Sixteen questions would be... 

Let me begin with the title:

An antibody Fv against a bacterial thioesterase domain-containing protein

The target is a thioesterase domain-containing protein from bacteria: MSSPLGGRLEYDLQKIVEGWGGERQRPEALIVGFHTQGTLPPLYWCCQGRDELLPLVELMGVERPIYAMRSLSQLVKRPQRDNPALAARYVDEILQLQPEGPYYVGGFSEGGRIAHH

The starting Fv, with its heavy chain (HC) and light chain (LC) each numbered sequentially: VH: EVQLVQSGAEVKKPGESLKISCKGSGYRFDWFSIGWVRQMPGKGLEWMGVIYPEDSYIRYSPSFQGQVTISADKSISTAYLQWSSLKASDTAMYYCAREDDVDPPELDTEDIDVWGKGTTVTVSS VL: QSVLTQPPSASGTPGQRVTISCSGSSSNIGGNYVYWYQQLPGTAPKLFIYRNNQRPSGVPDRFSGSKSGTSASLAISGLRSEDEADYYCAAWDSSLEIGVFGTGTKVTVL

Co-folded model of the target and the binder:
Amino acid sequence: MSSPLGGRLEYDLQKIVEGWGGERQRPEALIVGFHTQGTLPPLYWCCQGRDELLPLVELMGVERPIYAMRSLSQLVKRPQRDNPALAARYVDEILQLQPEGPYYVGGFSEGGRIAHH
Amino acid sequence: EVQLVQSGAEVKKPGESLKISCKGSGYRFDWFSIGWVRQMPGKGLEWMGVIYPEDSYIRYSPSFQGQVTISADKSISTAYLQWSSLKASDTAMYYCAREDDVDPPELDTEDIDVWGKGTTVTVSS
Amino acid sequence: QSVLTQPPSASGTPGQRVTISCSGSSSNIGGNYVYWYQQLPGTAPKLFIYRNNQRPSGVPDRFSGSKSGTSASLAISGLRSEDEADYYCAAWDSSLEIGVFGTGTKVTVL
Repeated sequence: MSSPLGGRLEYDLQKIVEGWGGERQRPEALIVGFHTQGTLPPLYWCCQGRDELLPLVELMGVERPIYAMRSLSQLVKRPQRDNPALAARYVDEILQLQPEGPYYVGGFSEGGRIAHH
Repeated sequence: EVQLVQSGAEVKKPGESLKISCKGSGYRFDWFSIGWVRQMPGKGLEWMGVIYPEDSYIRYSPSFQGQVTISADKSISTAYLQWSSLKASDTAMYYCAREDDVDPPELDTEDIDVWGKGTTVTVSS
Repeated sequence: QSVLTQPPSASGTPGQRVTISCSGSSSNIGGNYVYWYQQLPGTAPKLFIYRNNQRPSGVPDRFSGSKSGTSASLAISGLRSEDEADYYCAAWDSSLEIGVFGTGTKVTVL
């Protein structure tokens, strides 16, 4: 069982994804959805920010839901503590969105951790 | 107003113990870390160590490991720097500074430059 | 010893551009944000650059920062007498999990 996210980190991540403009299942959710009415298998994408994300969302088209989340790349001073906690939180949110696989996951290092599930 | 208030100047003799303090106010103390910085007379800044009050994790620069003790009491929003036996070479200015554990470029940053005014420690016979 | 190396001094005449280098490694400057501090005599350091190239409110735009690889640079354009101070770079070192300061550069206005 991983440690919970630190309060500051959770607050900042919520504020970051709030600025991405996607749909959130809950106010505290760290994963945001785009094109959620699409019928293709969804893509779960871990990225470094809006500038990477928004072109991907446009490229993939309205028929593929994109669920995006922020990587910790160069964000924190204690990544050995924070990466496992964040991955566990993202897995929990993904399972609430899609209880059973298969899962299509991409992006930076957090994507590999999520793919274990 | 976010600020760090340090304890007053100290004049000590070699071999004496000392504990100096750094009290934070105007912010959530356990959301940030507190770093300690030494500046010997006429010399540069030296990063000594950091404490994360949220989980009491402490990290020392190798030069200071075993030379000082860093601690905090988050119930009173205070960090401490402590010597068990002072040396003349401990004569210096000691600053505390609030450090961000999380520094996202996406967010506006306020109160990014929070230092105490320093505590002068003089150790002489 | 500091792991970030700066020249011990730099100088210029009023109006000139002065640059200060800061050399580190992949575990500090190469992977982490660089900060620059100005220290006037008898005062606590003041942050002039954060996140490699951002200025806090109140810092003149003639101060600029940059980073390339494992090195960083502070530039002061339009040098003024009040810029005479000590300047320190700083960065987190991910492998040691510590902060590191540069050795410091005394800027003199001639």

All structures and binding outcomes here are computational predictions, and none has been measured.

What does HC E99W, in CDR-H3, do to the starting design?

Prediction: The substitution diminishes binding. The glutamate only grazes target K77, and the tryptophan finds no stable partner. New contacts appear with target R78, Q80 and R81, but HC D103 loses its backbone hydrogen bond to target L75. The bulky ring may disturb the loop while offering the target nothing itself. The starting design remains the current lead.

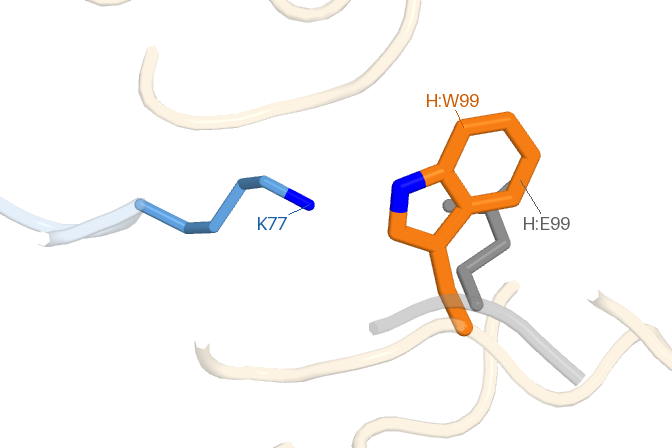
HC E99W beside target K77, with the old side chain in gray, the new one in orange and target residues in blue. The close-ups each come from a single predicted structure, whose polar contacts are dashed; the text counts only contacts that most of the models share.

How does the neighboring substitution, HC D100L, fare?

Prediction: The modelled interface deteriorates. The aspartate forms a salt bridge with target R8, and its backbone hydrogen-bonds to target K77. Leucine keeps only the backbone bond. In addition, HC V102 loses its packing and hydrogen bond with R8, and HC D103 loses its bond to target L75. This wider loosening of CDR-H3 may matter more than the missing charge, and the leucine is dropped.

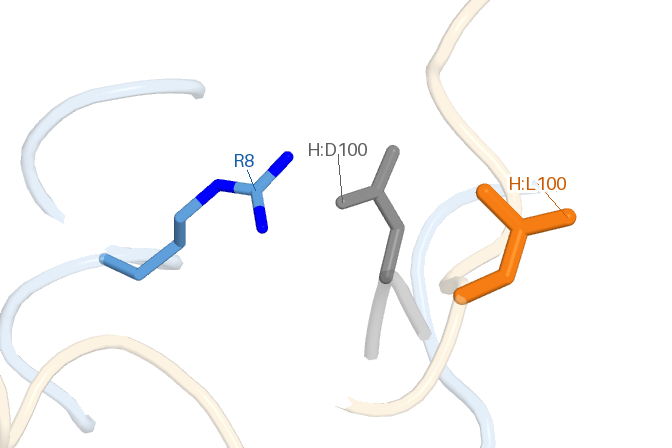
HC D100L shown with target R8.

What happens with LC Y33M, in CDR-L1?

Prediction: Binding is essentially unchanged. The tyrosine lightly brushes target Q74, and the methionine makes no lasting contact. A position so far toward the edge of the interface probably has little to lose, and the current lead keeps its tyrosine.

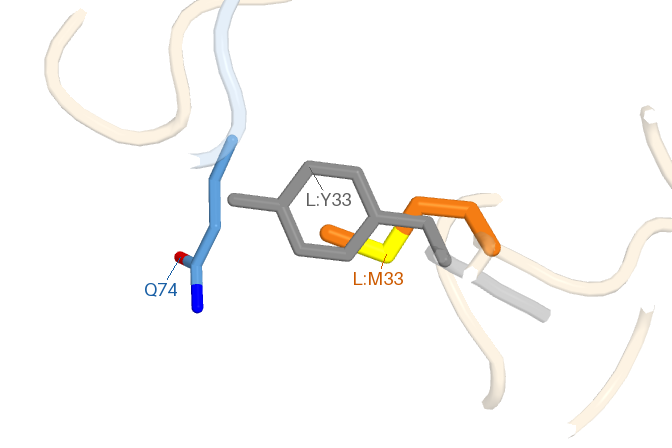
LC Y33M shown with target Q74.

Back in CDR-H3, what is the effect of HC D100Y?

Prediction: The substitution is tolerated, with no clear gain. Like leucine, tyrosine gives up the salt bridge to target R8 and retains the backbone hydrogen bond to target K77. This time the neighboring contacts survive. The comparison suggests that the salt bridge is dispensable as long as the loop stays seated. The starting design is still the current lead.

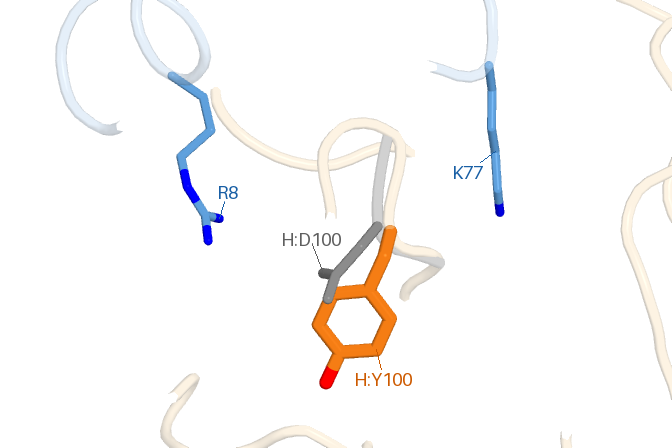
HC D100Y shown with target R8 and K77.

What does HC P104F, further along the same loop, do?

Prediction: It boosts binding. The proline rests against target D12, I16 and L75. Phenylalanine keeps those partners and also reaches target L9, L13, R70 and L72, spanning a largely hydrophobic patch between a helix and the segment from R70 to L75. HC V102 shifts too, leaving target R8 and D12 and meeting target V76. The likely source of the gain is a broad nonpolar ring covering surface that proline could not reach. HC P104F is carried forward in the new current lead.

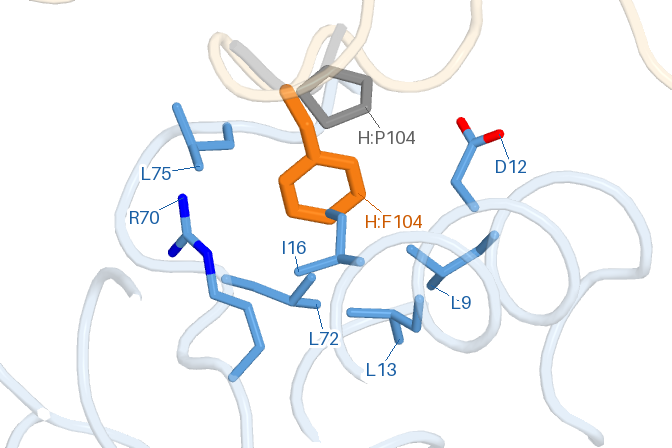
HC P104F among target L9, D12, L13, I16, R70, L72 and L75.

With that in place, how does HC V102I compare?

Prediction: The modelled interface is about as good as before. Valine sits against target L9 and V76, and isoleucine, longer by one carbon, touches target R8 as well. Both suit these nonpolar neighbors, and the extra contact brings no evident benefit. The current lead keeps valine.

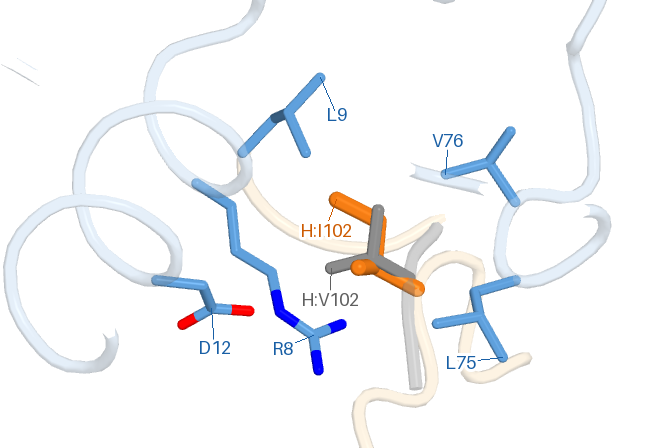
HC V102I with target R8, L9, D12, L75 and V76.

What about HC D101V, one position earlier?

Prediction: This substitution is advantageous. The aspartate engages the target through a backbone-to-backbone hydrogen bond with K77. Valine preserves that bond and adds side-chain packing against target R8. Elsewhere, HC Y57 meets target R81, HC V102 meets target L75, and the backbone of LC S95 hydrogen-bonds to target Q80, while HC E54 loses its salt bridge with R81.

Arginine has a hydrocarbon stretch beneath its charged tip, so a small nonpolar neighbor can plausibly serve it better than an acid that forms no salt bridge. The current lead now carries HC D101V + P104F.

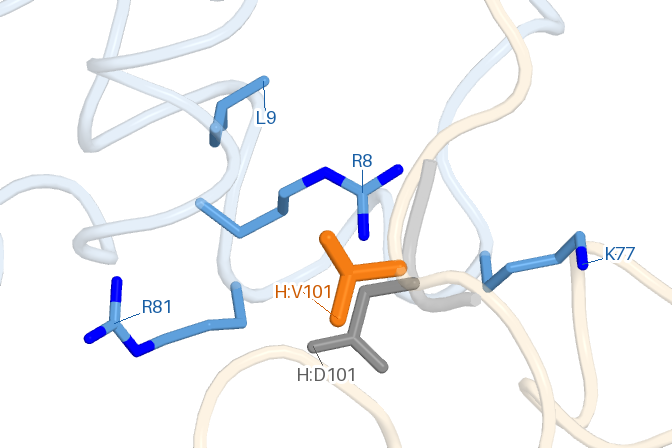
HC D101V with target R8, L9, K77 and R81.

How does this lead respond to HC D100N?

Prediction: Binding stays about level. Asparagine resembles aspartate in shape but has no charge, so the salt bridge to target R8 disappears while the backbone bond to target K77 holds. As with tyrosine, losing that ion pair seems to cost little. Aspartate stays in the current lead.

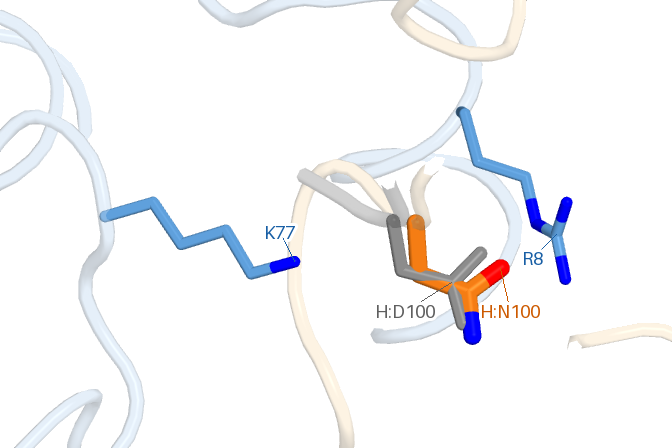
HC D100N next to target R8 and K77.

Moving to CDR-H2, what does HC Y52N do?

Prediction: The change is tolerated but brings no advantage. Tyrosine lies against target R78, which the shorter asparagine hardly reaches. A salt bridge that HC E99 makes with target K77 in the current lead also goes, as does the bond from LC S95 to target Q80. The contacts do not explain why these losses cost so little. The asparagine is not adopted.

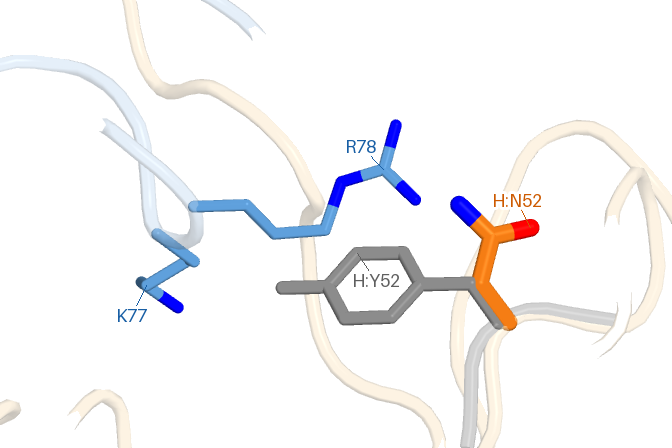
HC Y52N near target K77 and R78.

What follows from HC F104N in CDR-H3?

Prediction: The modelled interface deteriorates sharply. Of the patch covered by phenylalanine, asparagine touches only target L75. The neighbors suffer as well: HC V101 loses its backbone bond to target K77, HC V102 leaves target V76, and HC P105 leaves L75. A new hydrogen bond from the backbone of HC W31 to target R8 does not make up for this. A small polar amide is presumably a poor match for a surface rich in leucine and isoleucine, and the ring may also steady the surrounding loop. Phenylalanine is retained.

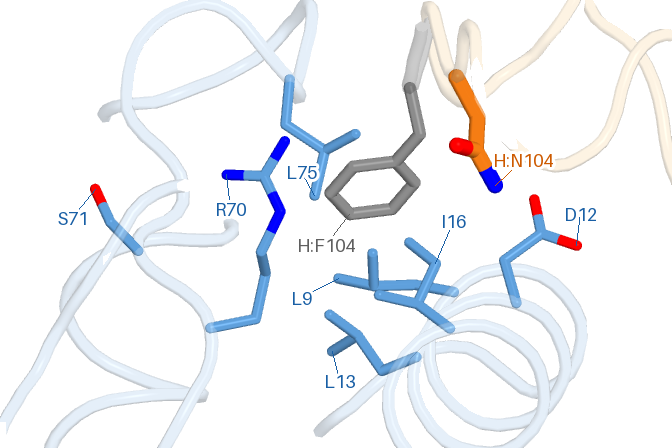
HC F104N with target L9, D12, L13, I16, R70, S71 and L75.

What is the effect of HC Y52F, which removes just a hydroxyl group?

Prediction: The modelled interface improves. Tyrosine contacts target R78, whereas phenylalanine packs against both K77 and R78. HC E54 regains its salt bridge to target R81, although the contacts of HC Y57 with R81, HC V102 with target L75 and LC S95 with target Q80 fall away.

Without its hydroxyl, the ring may settle more comfortably along the long lysine and arginine side chains. Since asparagine did about as well as tyrosine, the benefit seems to come from this particular fit more than from aromaticity alone. The current lead becomes HC Y52F + D101V + P104F.

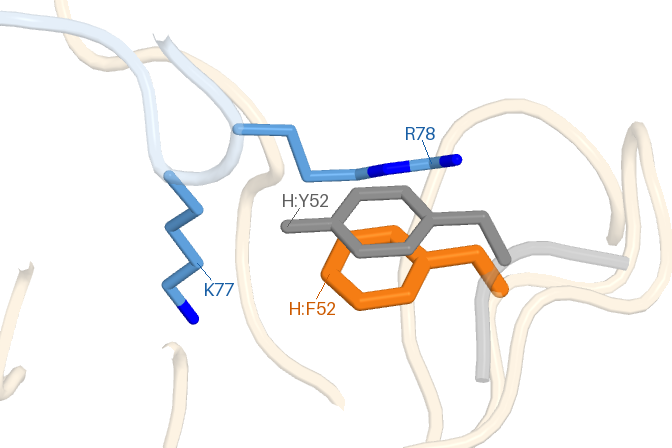
HC Y52F beside target K77 and R78.

How does HC D55I, also in CDR-H2, turn out?

Prediction: It greatly diminishes binding. The aspartate forms salt bridges with target R78 and R81. Isoleucine still touches both arginines but cannot balance their charge. HC E54 also loses its salt bridge to R81, and HC V101 comes away from target R8. Scattered new contacts from HC W31, HC V102 and LC E97 do not compensate. This pair of arginines appears to need an acidic partner, so the current lead keeps its aspartate.

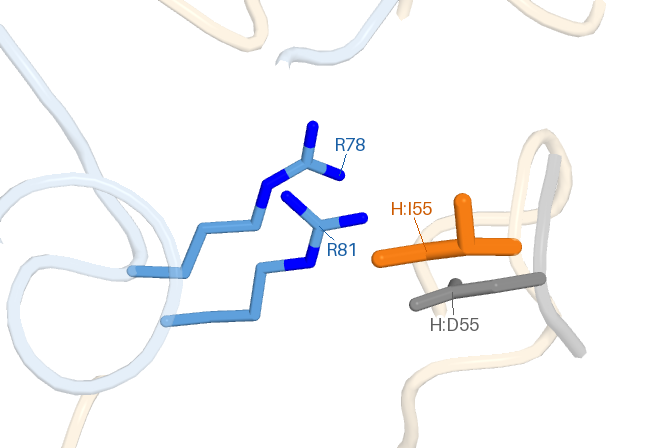
HC D55I with target R78 and R81.

What does HC V102I do now that the lead has changed?

Prediction: This time it is damaging. Isoleucine again adds target R8 to the L9 and V76 contacts that valine makes. In CDR-H1, HC W31 gains a backbone hydrogen bond to R8 but loses its packing on target G7. The local contacts do not explain the different outcome. Because HC D101V and Y52F have both arrived since the earlier step, neither can be singled out, but a neutral substitution evidently need not stay neutral in another background. Valine stays.

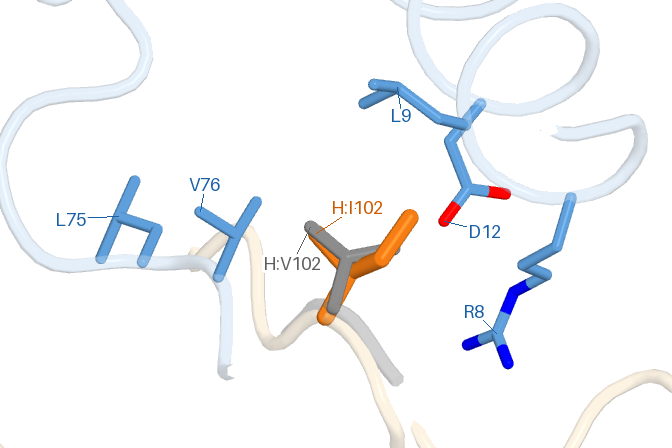
HC V102I in the updated lead, with target R8, L9, D12, L75 and V76.

What happens with HC F52Q in CDR-H2?

Prediction: Binding weakens. Glutamine gives up the ring's packing against target K77 and makes only glancing contact with target R78. The salt bridges from HC E54 to target R81 and from HC E99 to K77 vanish too. Like asparagine, this amide hardly engages the target, and the comparison is now with phenylalanine, which seems to fit better than tyrosine did. The current lead is unchanged.

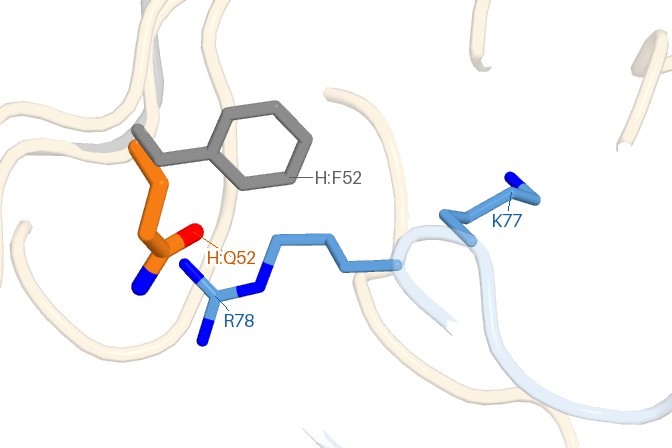
HC F52Q near target K77 and R78.

How does HC E106L, in CDR-H3, affect the complex?

Prediction: The substitution is severely damaging. Glutamate packs against target I16 and forms a salt bridge with target R70. Leucine loses that bridge and lies against target D12, L13, I16 and L75, all of which HC F104 also contacts. The loop's contacts rearrange: HC D103 meets target K77 and HC F104 forms a backbone bond with L75, while HC V101 loses its bond to K77 and HC V102 leaves target L9. The salt bridge from HC E54 to target R81 is lost as well.

The glutamate may hold the loop in position through R70, whereas leucine may be drawn toward a patch that is already occupied. Glutamate is kept.

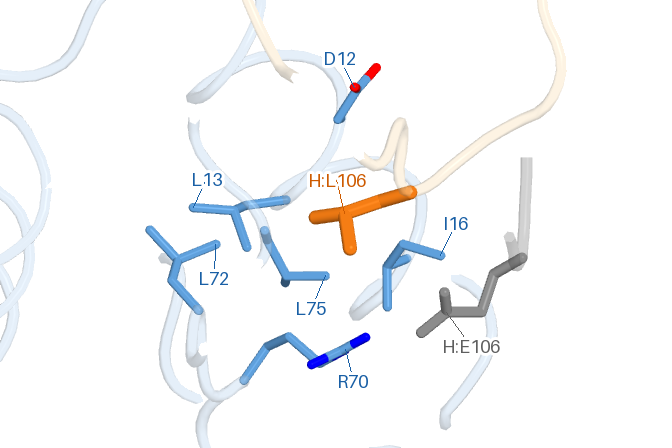
HC E106L with target D12, L13, I16, R70, L72 and L75, with the old binder laid onto the new pose.

What is the outcome of HC F104L?

Prediction: Binding falls steeply. Leucine maintains contact with target D12, I16, L72 and L75 but does not reach L9, L13 or R70. HC P105 comes off L75, HC E54 loses its bridge to target R81, and HC W31 trades packing on target G7 for a backbone bond to target R8. Taken with proline and asparagine, this suggests that nonpolar character is not enough, and that the site rewards the size and flat shape of the ring. Phenylalanine remains.

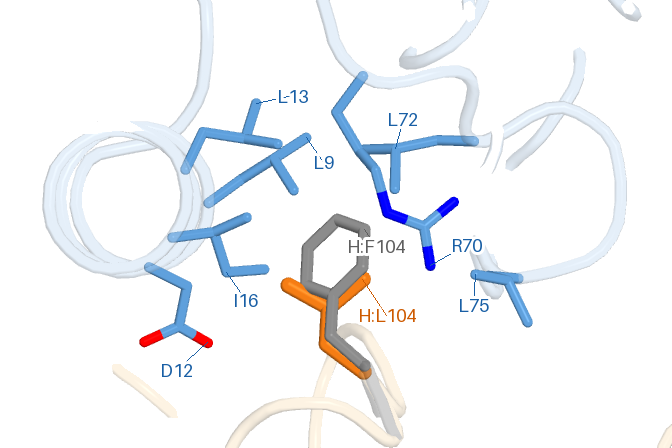
HC F104L among target L9, D12, L13, I16, R70, L72 and L75.

The best design overall is HC Y52F + D101V + P104F, with the light chain unchanged. It is predicted to bind far better than the starting Fv, and its interface is modelled with confidence.

Its sequence is: VH: EVQLVQSGAEVKKPGESLKISCKGSGYRFDWFSIGWVRQMPGKGLEWMGVIFPEDSYIRYSPSFQGQVTISADKSISTAYLQWSSLKASDTAMYYCAREDVVDFPELDTEDIDVWGKGTTVTVSS VL: QSVLTQPPSASGTPGQRVTISCSGSSSNIGGNYVYWYQQLPGTAPKLFIYRNNQRPSGVPDRFSGSKSGTSASLAISGLRSEDEADYYCAAWDSSLEIGVFGTGTKVTVL

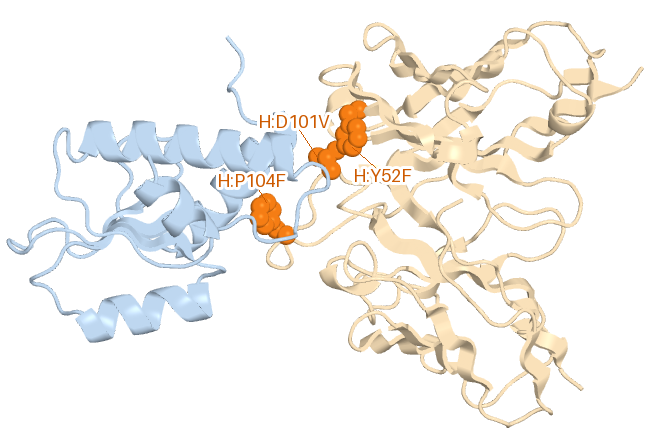
The whole final complex, with the target in pale blue, the binder in pale orange and the side chains that differ from the start as orange spheres.

For this target, the predictions favor an interface carried mainly by the heavy chain. CDR-H3 does best with a large aromatic side chain at HC 104, covering the patch formed by target L9, L13, I16, L72 and L75. Small nonpolar valines suit HC 101 and 102, beside target R8, L9 and V76, while the loop's backbone bonds to target L75 and K77. In CDR-H2, phenylalanine is the preferred partner at HC 52 for target K77 and R78. HC W31, F32, Y57 and L107 and LC W92 also contact the target, but were never varied.

The predictions also favor acids at HC 55, facing target R78 and R81, and at HC 106, facing target R70. The charge at HC 100 appears optional, and LC 33 seems to matter little. They argue against swapping either key acid for a hydrophobic residue, shrinking the ring at HC 104, replacing HC F52 with an amide, or introducing tryptophan at HC 99, leucine at HC 100 or, in the final design, isoleucine at HC 102.